# Sequence variants of a minibinder against a DUF3077 domain-containing protein

The target was a DUF3077 domain-containing protein from Pseudomonadaceae.

Target sequence: MQHDDLANSLDECSGLIGQAKISQGTRNHLLSQASIYALFLSDLSSGRLTPDRSHGNAVNSMLELISEFCSQVRTALNTHQAE

Starting binder sequence: MKKYTKEELKEKVKKAKKLSSKQKRKILRLIDEYFGKVSAKEFMFEFLALIPEDIENNPEGYKEIYLEIKEALRNQ

Structure prediction before any mutation:
Amino acid sequence: MQHDDLANSLDECSGLIGQAKISQGTRNHLLSQASIYALFLSDLSSGRLTPDRSHGNAVNSMLELISEFCSQVRTALNTHQAE
Amino acid sequence: MKKYTKEELKEKVKKAKKLSSKQKRKILRLIDEYFGKVSAKEFMFEFLALIPEDIENNPEGYKEIYLEIKEALRNQ
Repeated sequence: MQHDDLANSLDECSGLIGQAKISQGTRNHLLSQASIYALFLSDLSSGRLTPDRSHGNAVNSMLELISEFCSQVRTALNTHQAE
Repeated sequence: MKKYTKEELKEKVKKAKKLSSKQKRKILRLIDEYFGKVSAKEFMFEFLALIPEDIENNPEGYKEIYLEIKEALRNQ
């Protein structure tokens, strides 16, 4: 999976969360989740987290969580609130 | 004093208001087992393996600790 594509998806999702008609508690929860994922992707792309054979499963698990998060945000917030 | 010590990191975890007692115990055990004993990269991966399901339930608490761990490891 391309980390740049996922980072772009996460940025788009953060924008959707920011504009959504949702409670402030829900917004804060989702934005905090997005922030952790963005920190992880930044550390991965900068080389601070360079996976090797022993760490590949942890990286893949985080990438899957980020991808699923973005999909869930798009599904929940995208079509009705994009207007 | 230029080094972020194991005890300083543990104190930050103990004082984290947004973590449950169970979450604190998991993180403190990780620190006791790995901090200063493995590379910064290895420590971060052990932390990331520990918390994936917990992040969804408590992202605010884990964001704070992620940042503290990164700072503690920057000087390792």

All structures and binding effects described here were computed, and none was measured.

## 1. Ile55 and Glu56

The first variant changed isoleucine 55 to phenylalanine and glutamate 56 to valine in binder helix 3. Neither had assignable contacts, because the starting design could not be placed reliably on the target. The variant ranked worse. Its placement was also uncertain, leaving no structural explanation.

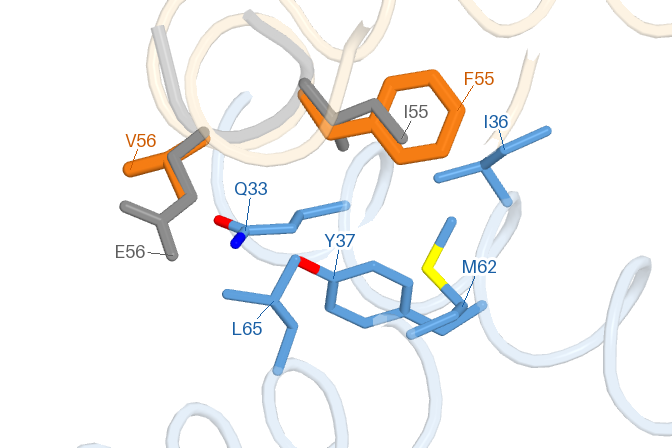
Isoleucine 55 to phenylalanine and glutamate 56 to valine near target Gln33, Ile36, Tyr37 and Met62, with old side chains gray, new ones orange and target residues blue. Only one of the repeated predictions is pictured each time, with dashes for its possible hydrogen bonds; only those that persist from model to model count as bonds in the text.

## 2. Tyr66 and Leu67

In helix 4 of the starting design, still without defined contacts, tyrosine 66 was changed to lysine and leucine 67 to methionine. The pair was predicted to impair binding. No dependable binding mode emerged to show why.

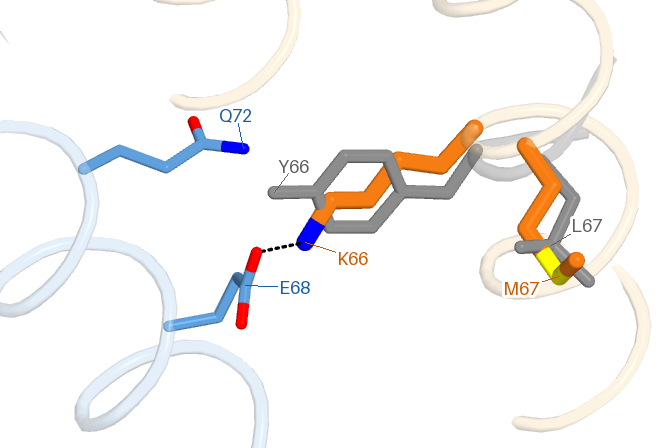
Tyrosine 66 to lysine and leucine 67 to methionine with target Glu68 and Gln72, the old binder superimposed on the new pose.

## 3. Glu56

Glutamate 56, whose partners were unknown, was mutated on its own to proline. The modelled interface improved, and this variant became the parent sequence. The binder now had a defined position, with Pro56 lying against target Gln33 and its backbone hydrogen-bonding to His29. Proline restricts backbone rotation and may have held the end of helix 3 in a suitable shape.

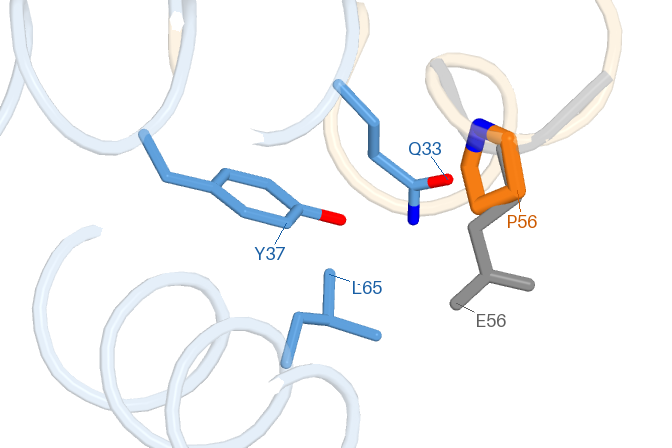
Glutamate 56 to proline, with target Gln33, Tyr37 and Leu65.

## 4. Ile55

Isoleucine 55, nestled against target Ile36, Tyr37 and Met62, was changed to methionine. The variant ranked far worse and could no longer be placed with confidence. Both residues are hydrophobic, so this patch probably favored the compact, branched shape of isoleucine over a longer, flexible chain.

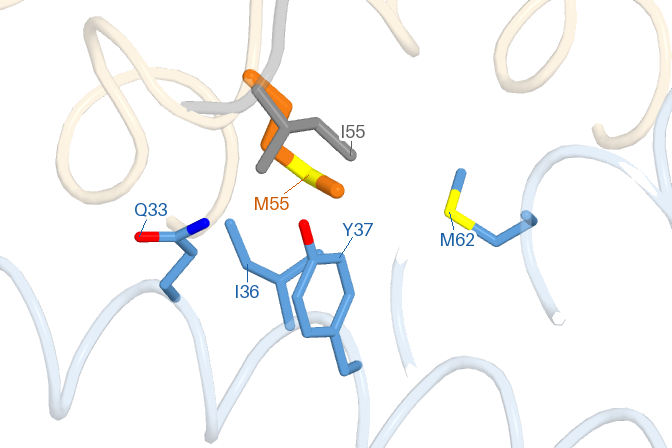
Isoleucine 55 to methionine, with target Gln33, Ile36, Tyr37 and Met62.

## 5. Phe45 and Lys63

Phenylalanine 45 was changed to histidine and lysine 63 to alanine. The phenylalanine had covered target Leu49, Thr50, Pro51, His55 and Val59, while the lysine lay along Ser35 and Ile36. Predicted binding was essentially unchanged, and the parent sequence was kept. His45 lost Pro51 and Val59 but hydrogen-bonded to the Thr50 backbone, and Ala63 touched only Ile36. The new bond, with added contact between binder Leu48 and target Met62, may have offset the lost packing.

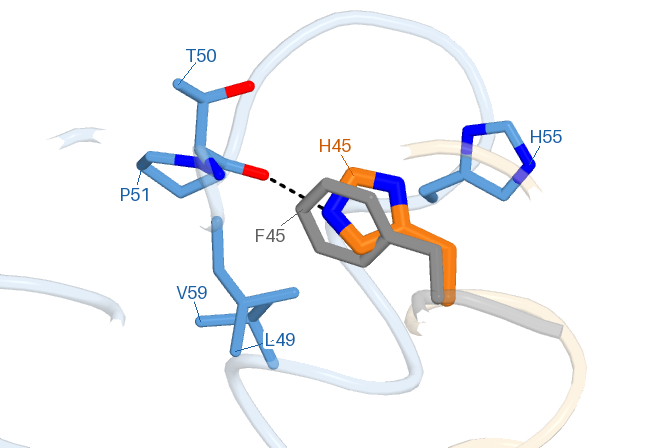
Phenylalanine 45 to histidine, with target Leu49, Thr50, Pro51, His55 and Val59.

## 6. Pro52 and Pro59

This variant combined proline 52 to leucine with proline 59 to methionine. Pro52 had touched target Met62, and Pro59, in helix 4, had rested on His29, Ser32 and Gln33. The modelled interaction became much weaker, and the binding mode was no longer defined. Either mutation could have disturbed the backbone or crowded the interface.

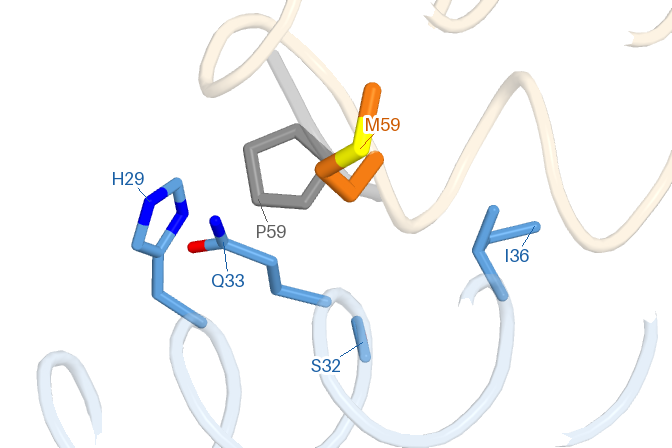
Proline 59 to methionine, with target His29, Ser32, Gln33 and Ile36.

## 7. Pro59

Proline 59 alone was changed to leucine, at the same site against target His29, Ser32 and Gln33. The mutation was predicted to impair binding severely, and no reliable placement remained. The small, rigid ring probably both fitted this polar surface and shaped the start of helix 4.

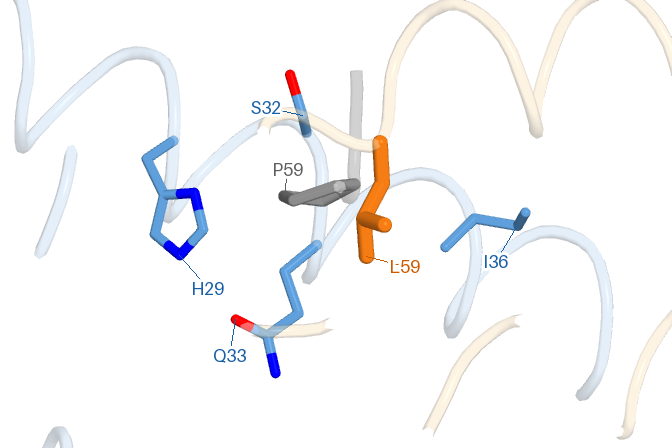
Proline 59 to leucine, with target His29, Ser32, Gln33 and Ile36.

## 8. Pro52 and Lys63

Proline 52, beside target Met62, was changed to isoleucine, and lysine 63, beside Ser35 and Ile36, to methionine. The variant ranked about level with the parent sequence and was not retained. Ile52 additionally reached target Tyr37 and Leu65, and Met63 reached Leu39. However, binder Lys41, Met44 and Phe45 lost contacts with the target loop at Leu49 and Thr50, which may have cancelled the hydrophobic gains.

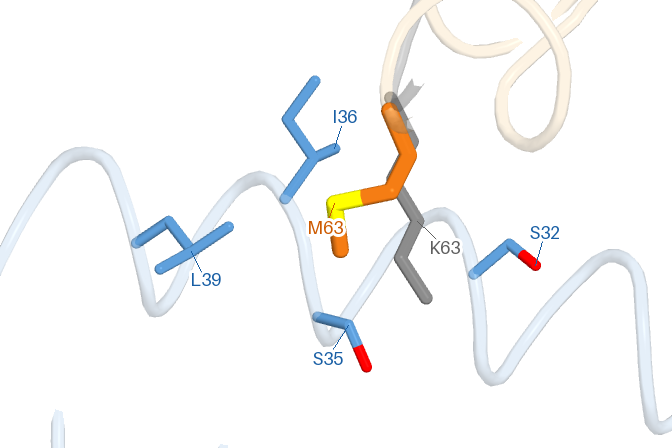
Lysine 63 to methionine, with target Ser32, Ser35, Ile36 and Leu39.

## 9. Glu42 and Leu48

Glutamate 42, which leaned on target His55, was changed to asparagine, and leucine 48, which touched Phe40 and Leu49, to isoleucine. The modelled interface was neither better nor worse, so the parent sequence stood. Asn42 hydrogen-bonded to His55, Ile48 exchanged Leu49 for Met62, and binder Lys41 stopped packing against target Arg48. These exchanges appeared roughly to balance.

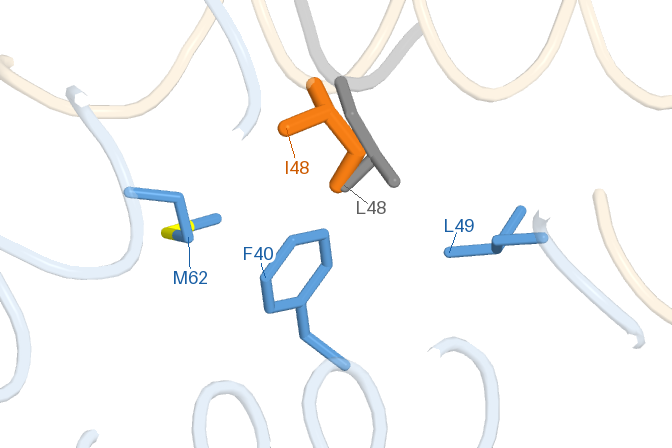
Leucine 48 to isoleucine, with target Phe40, Leu49 and Met62.

## 10. Pro59 and Glu60

Proline 59 was changed to tyrosine and glutamate 60 to proline. Pro59 had sat on target His29, Ser32 and Gln33, whereas Glu60 only grazed Asn28, His29 and Ser32. The modelled interface deteriorated sharply, leaving the binder's position uncertain. A proline one residue along evidently did not make up for the loss of Pro59, and may have imposed strain of its own.

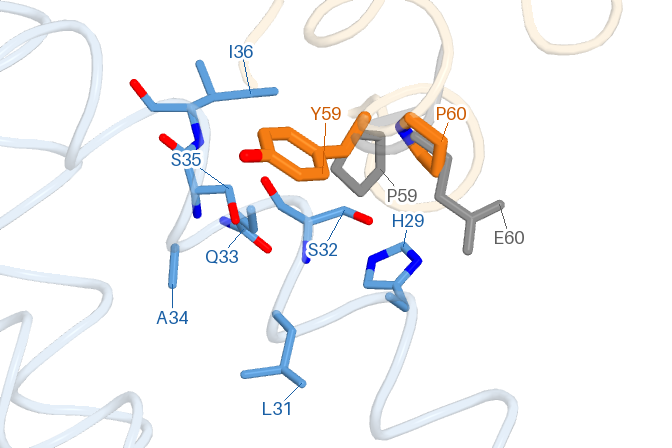
Proline 59 to tyrosine and glutamate 60 to proline near target His29, Ser32 and Gln33, the variant superimposed on the earlier design's pose.

## 11. Glu42

Glutamate 42, against target His55, was mutated to leucine. Predicted binding hardly moved, and the mutation was not kept. Leu42 shifted toward target Pro51 and Asp52, while binder Glu46 took up a hydrogen bond to His55 and some contacts with Leu49 and Thr50 lapsed. The neighboring glutamate may thus have compensated.

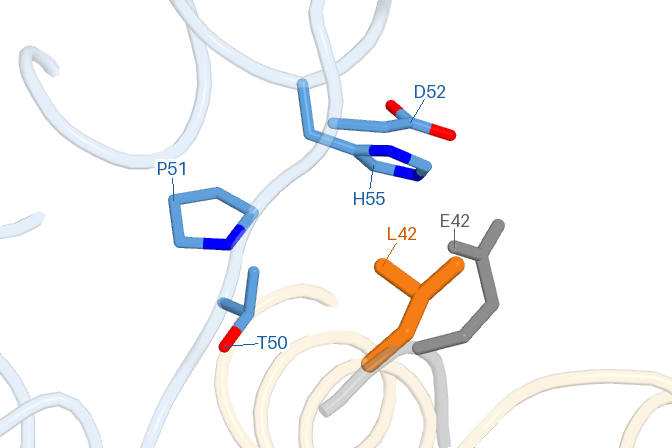
Glutamate 42 to leucine, with target Thr50, Pro51, Asp52 and His55.

## 12. Pro59 and Tyr66

Proline 59, on target His29, Ser32 and Gln33, was changed to valine, and tyrosine 66 to histidine. The tyrosine had packed against target Ile36 and Leu39 and hydrogen-bonded to Asp43. This variant ranked far worse and gave no trustworthy complex. Losing Pro59 could have sufficed, although the shorter histidine may also have failed to reach Asp43.

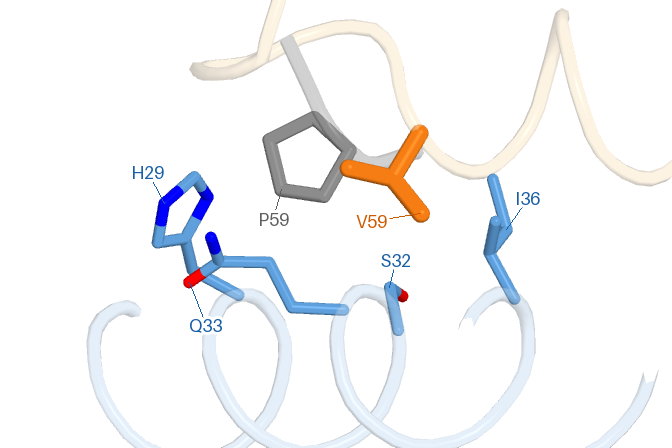
Proline 59 to valine, with target His29, Ser32, Gln33 and Ile36.

## 13. Pro52 and Lys70

Proline 52, in contact with target Met62, was changed to alanine, and lysine 70 to arginine. The lysine had formed a salt bridge with target Asp43, close to the positive charge of Arg48. The modelled interaction became much stronger, and both mutations entered the parent sequence.

Ala52 only brushed Met62 and Leu65, while Arg70 kept the salt bridge and packed against Arg48 despite their like charges. Binder Glu42 and Lys63 gained hydrogen bonds to target His55 and Ser35, respectively, and binder Leu48 reached Met62, although Lys41 lost its hold on the target loop. Alanine may have relaxed helix 3, and arginine's flat guanidinium group can stack on another, but the two contributions were not separated.

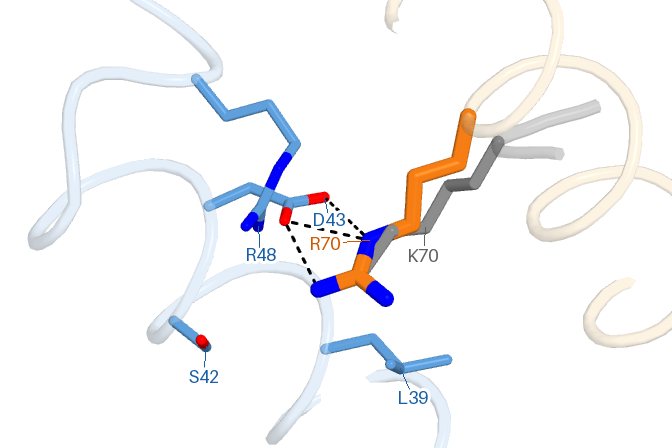
Lysine 70 to arginine, with target Leu39, Ser42, Asp43 and Arg48.

## 14. Lys41 and Glu42

Lysine 41, now only skimming target Gly47 and Arg48, was changed to glutamine. Glutamate 42, hydrogen-bonded to target His55, was changed to aspartate. The pair was predicted to improve binding and was carried forward. Gln41 hydrogen-bonded to the backbone of target Arg48 and Thr50 and lay against Leu49, while Asp42 preserved the His55 bond. A neutral amide plausibly suited this loop better than a positive charge near Arg48, though neither mutation was examined alone.

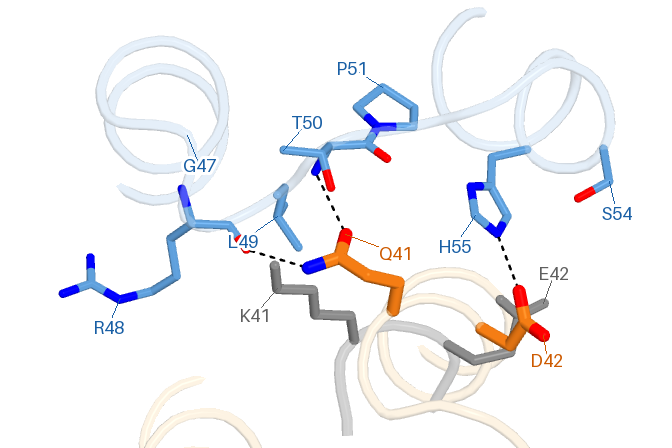
Lysine 41 to glutamine and glutamate 42 to aspartate, with target Arg48, Leu49, Thr50 and His55.

## 15. Leu30 and Leu73

Leucine 30 in helix 2 was changed to phenylalanine, and leucine 73 in helix 4 to methionine. Neither leucine had touched the target consistently. The variant ranked better and became the parent sequence. The new side chains also made no lasting target contact, and the only addition was packing of binder Gln41 against target Thr50. The contacts did little to explain the gain, which may have arisen within the binder's own fold.

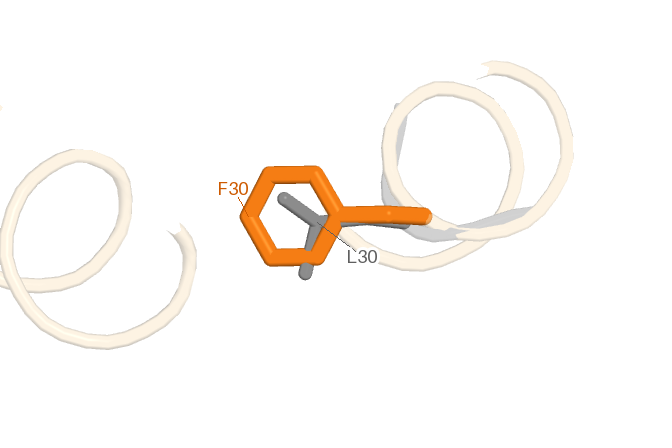
Leucine 30 to phenylalanine, with no target residue near enough to be drawn.

## 16. Asp42 and Phe45

Aspartate 42, hydrogen-bonded to target His55, was changed to tyrosine, and phenylalanine 45 to methionine. The phenylalanine had spanned target Leu49, Thr50, Pro51, His55, Ala58 and Val59. The modelled interface deteriorated, and the parent sequence was retained. Tyr42 lay on Asp52 and His55 without the hydrogen bond, which passed to binder Glu46. Met45 gained Phe40 but lost Thr50 and Ala58, and binder Gln41 and Met44 left Leu49. A looser grip on the target loop was a likely cause, though either mutation could have produced it.

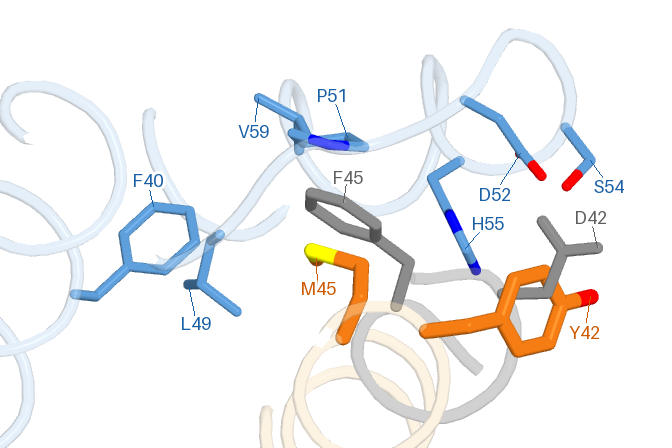
Phenylalanine 45 to methionine and aspartate 42 to tyrosine, with target Phe40, Leu49, Pro51, Asp52, His55 and Val59.

## 17. Met44 and Pro59

Methionine 44, against target Leu49, was changed to glutamate, and proline 59, against His29, Ser32 and Gln33, to aspartate. The variant was predicted to bind far more weakly and was set aside. Glu44 formed a salt bridge with target Arg48 but sat near the negative Asp43. Asp59 hydrogen-bonded to His29 and Ser32, while the backbone bond from binder Pro56 to His29 disappeared. Charge repulsion and the loss of proline's rigidity may have outweighed the new polar contacts.

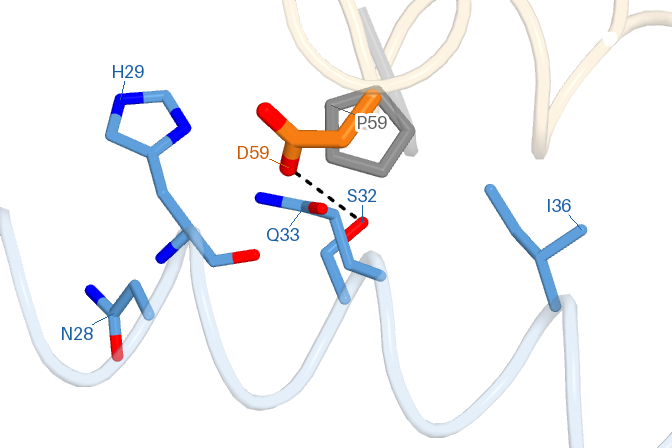
Proline 59 to aspartate, with target Asn28, His29, Ser32, Gln33 and Ile36.

## Final design and target preferences

Variant 15 was the best overall, ranking far better than the start and giving a confidently predicted interface. It carried Phe30, Gln41, Asp42, Ala52, Pro56, Arg70 and Met73.

Final binder sequence: MKKYTKEELKEKVKKAKKLSSKQKRKILRFIDEYFGKVSAQDFMFEFLALIAEDIPNNPEGYKEIYLEIREAMRNQ

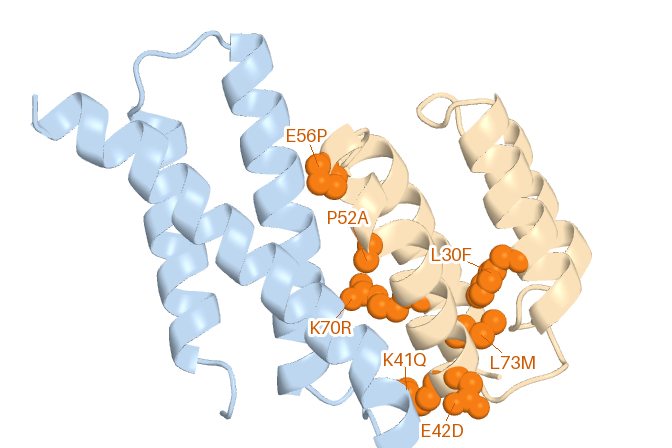
The final complex, with the target pale blue, the binder pale orange and side chains that differ from the start shown as orange spheres.

The predictions favored prolines at binder positions 56 and 59, facing the target helix around His29, Ser32 and Gln33. They also favored branched Ile55 against target Ile36, Tyr37 and Met62, with hydrophobic Leu48 nearby on Phe40 and Met62. Alanine sufficed at binder position 52.

At the target loop and adjoining helix, the preferred arrangement was an amide at binder position 41 to bond with the backbone, Met44 on Leu49, and a ring at 45 between Leu49 and Val59. Binder Asp42 bonded to target His55, although positions 42 and 63 both tolerated varied side chains. Along helix 4, binder Tyr66 and Leu67 covered target Leu39, while the Tyr66 hydroxyl and the positive Arg70 engaged Asp43.

The predictions argued most clearly against replacing binder Pro59, since every variant lacking it ranked far worse, and against methionine at 55. Paired mutations gave weaker grounds for avoiding an acid at 44, the loss of Tyr66, or Tyr42 together with Met45. Additional contacts did not by themselves ensure better predicted binding.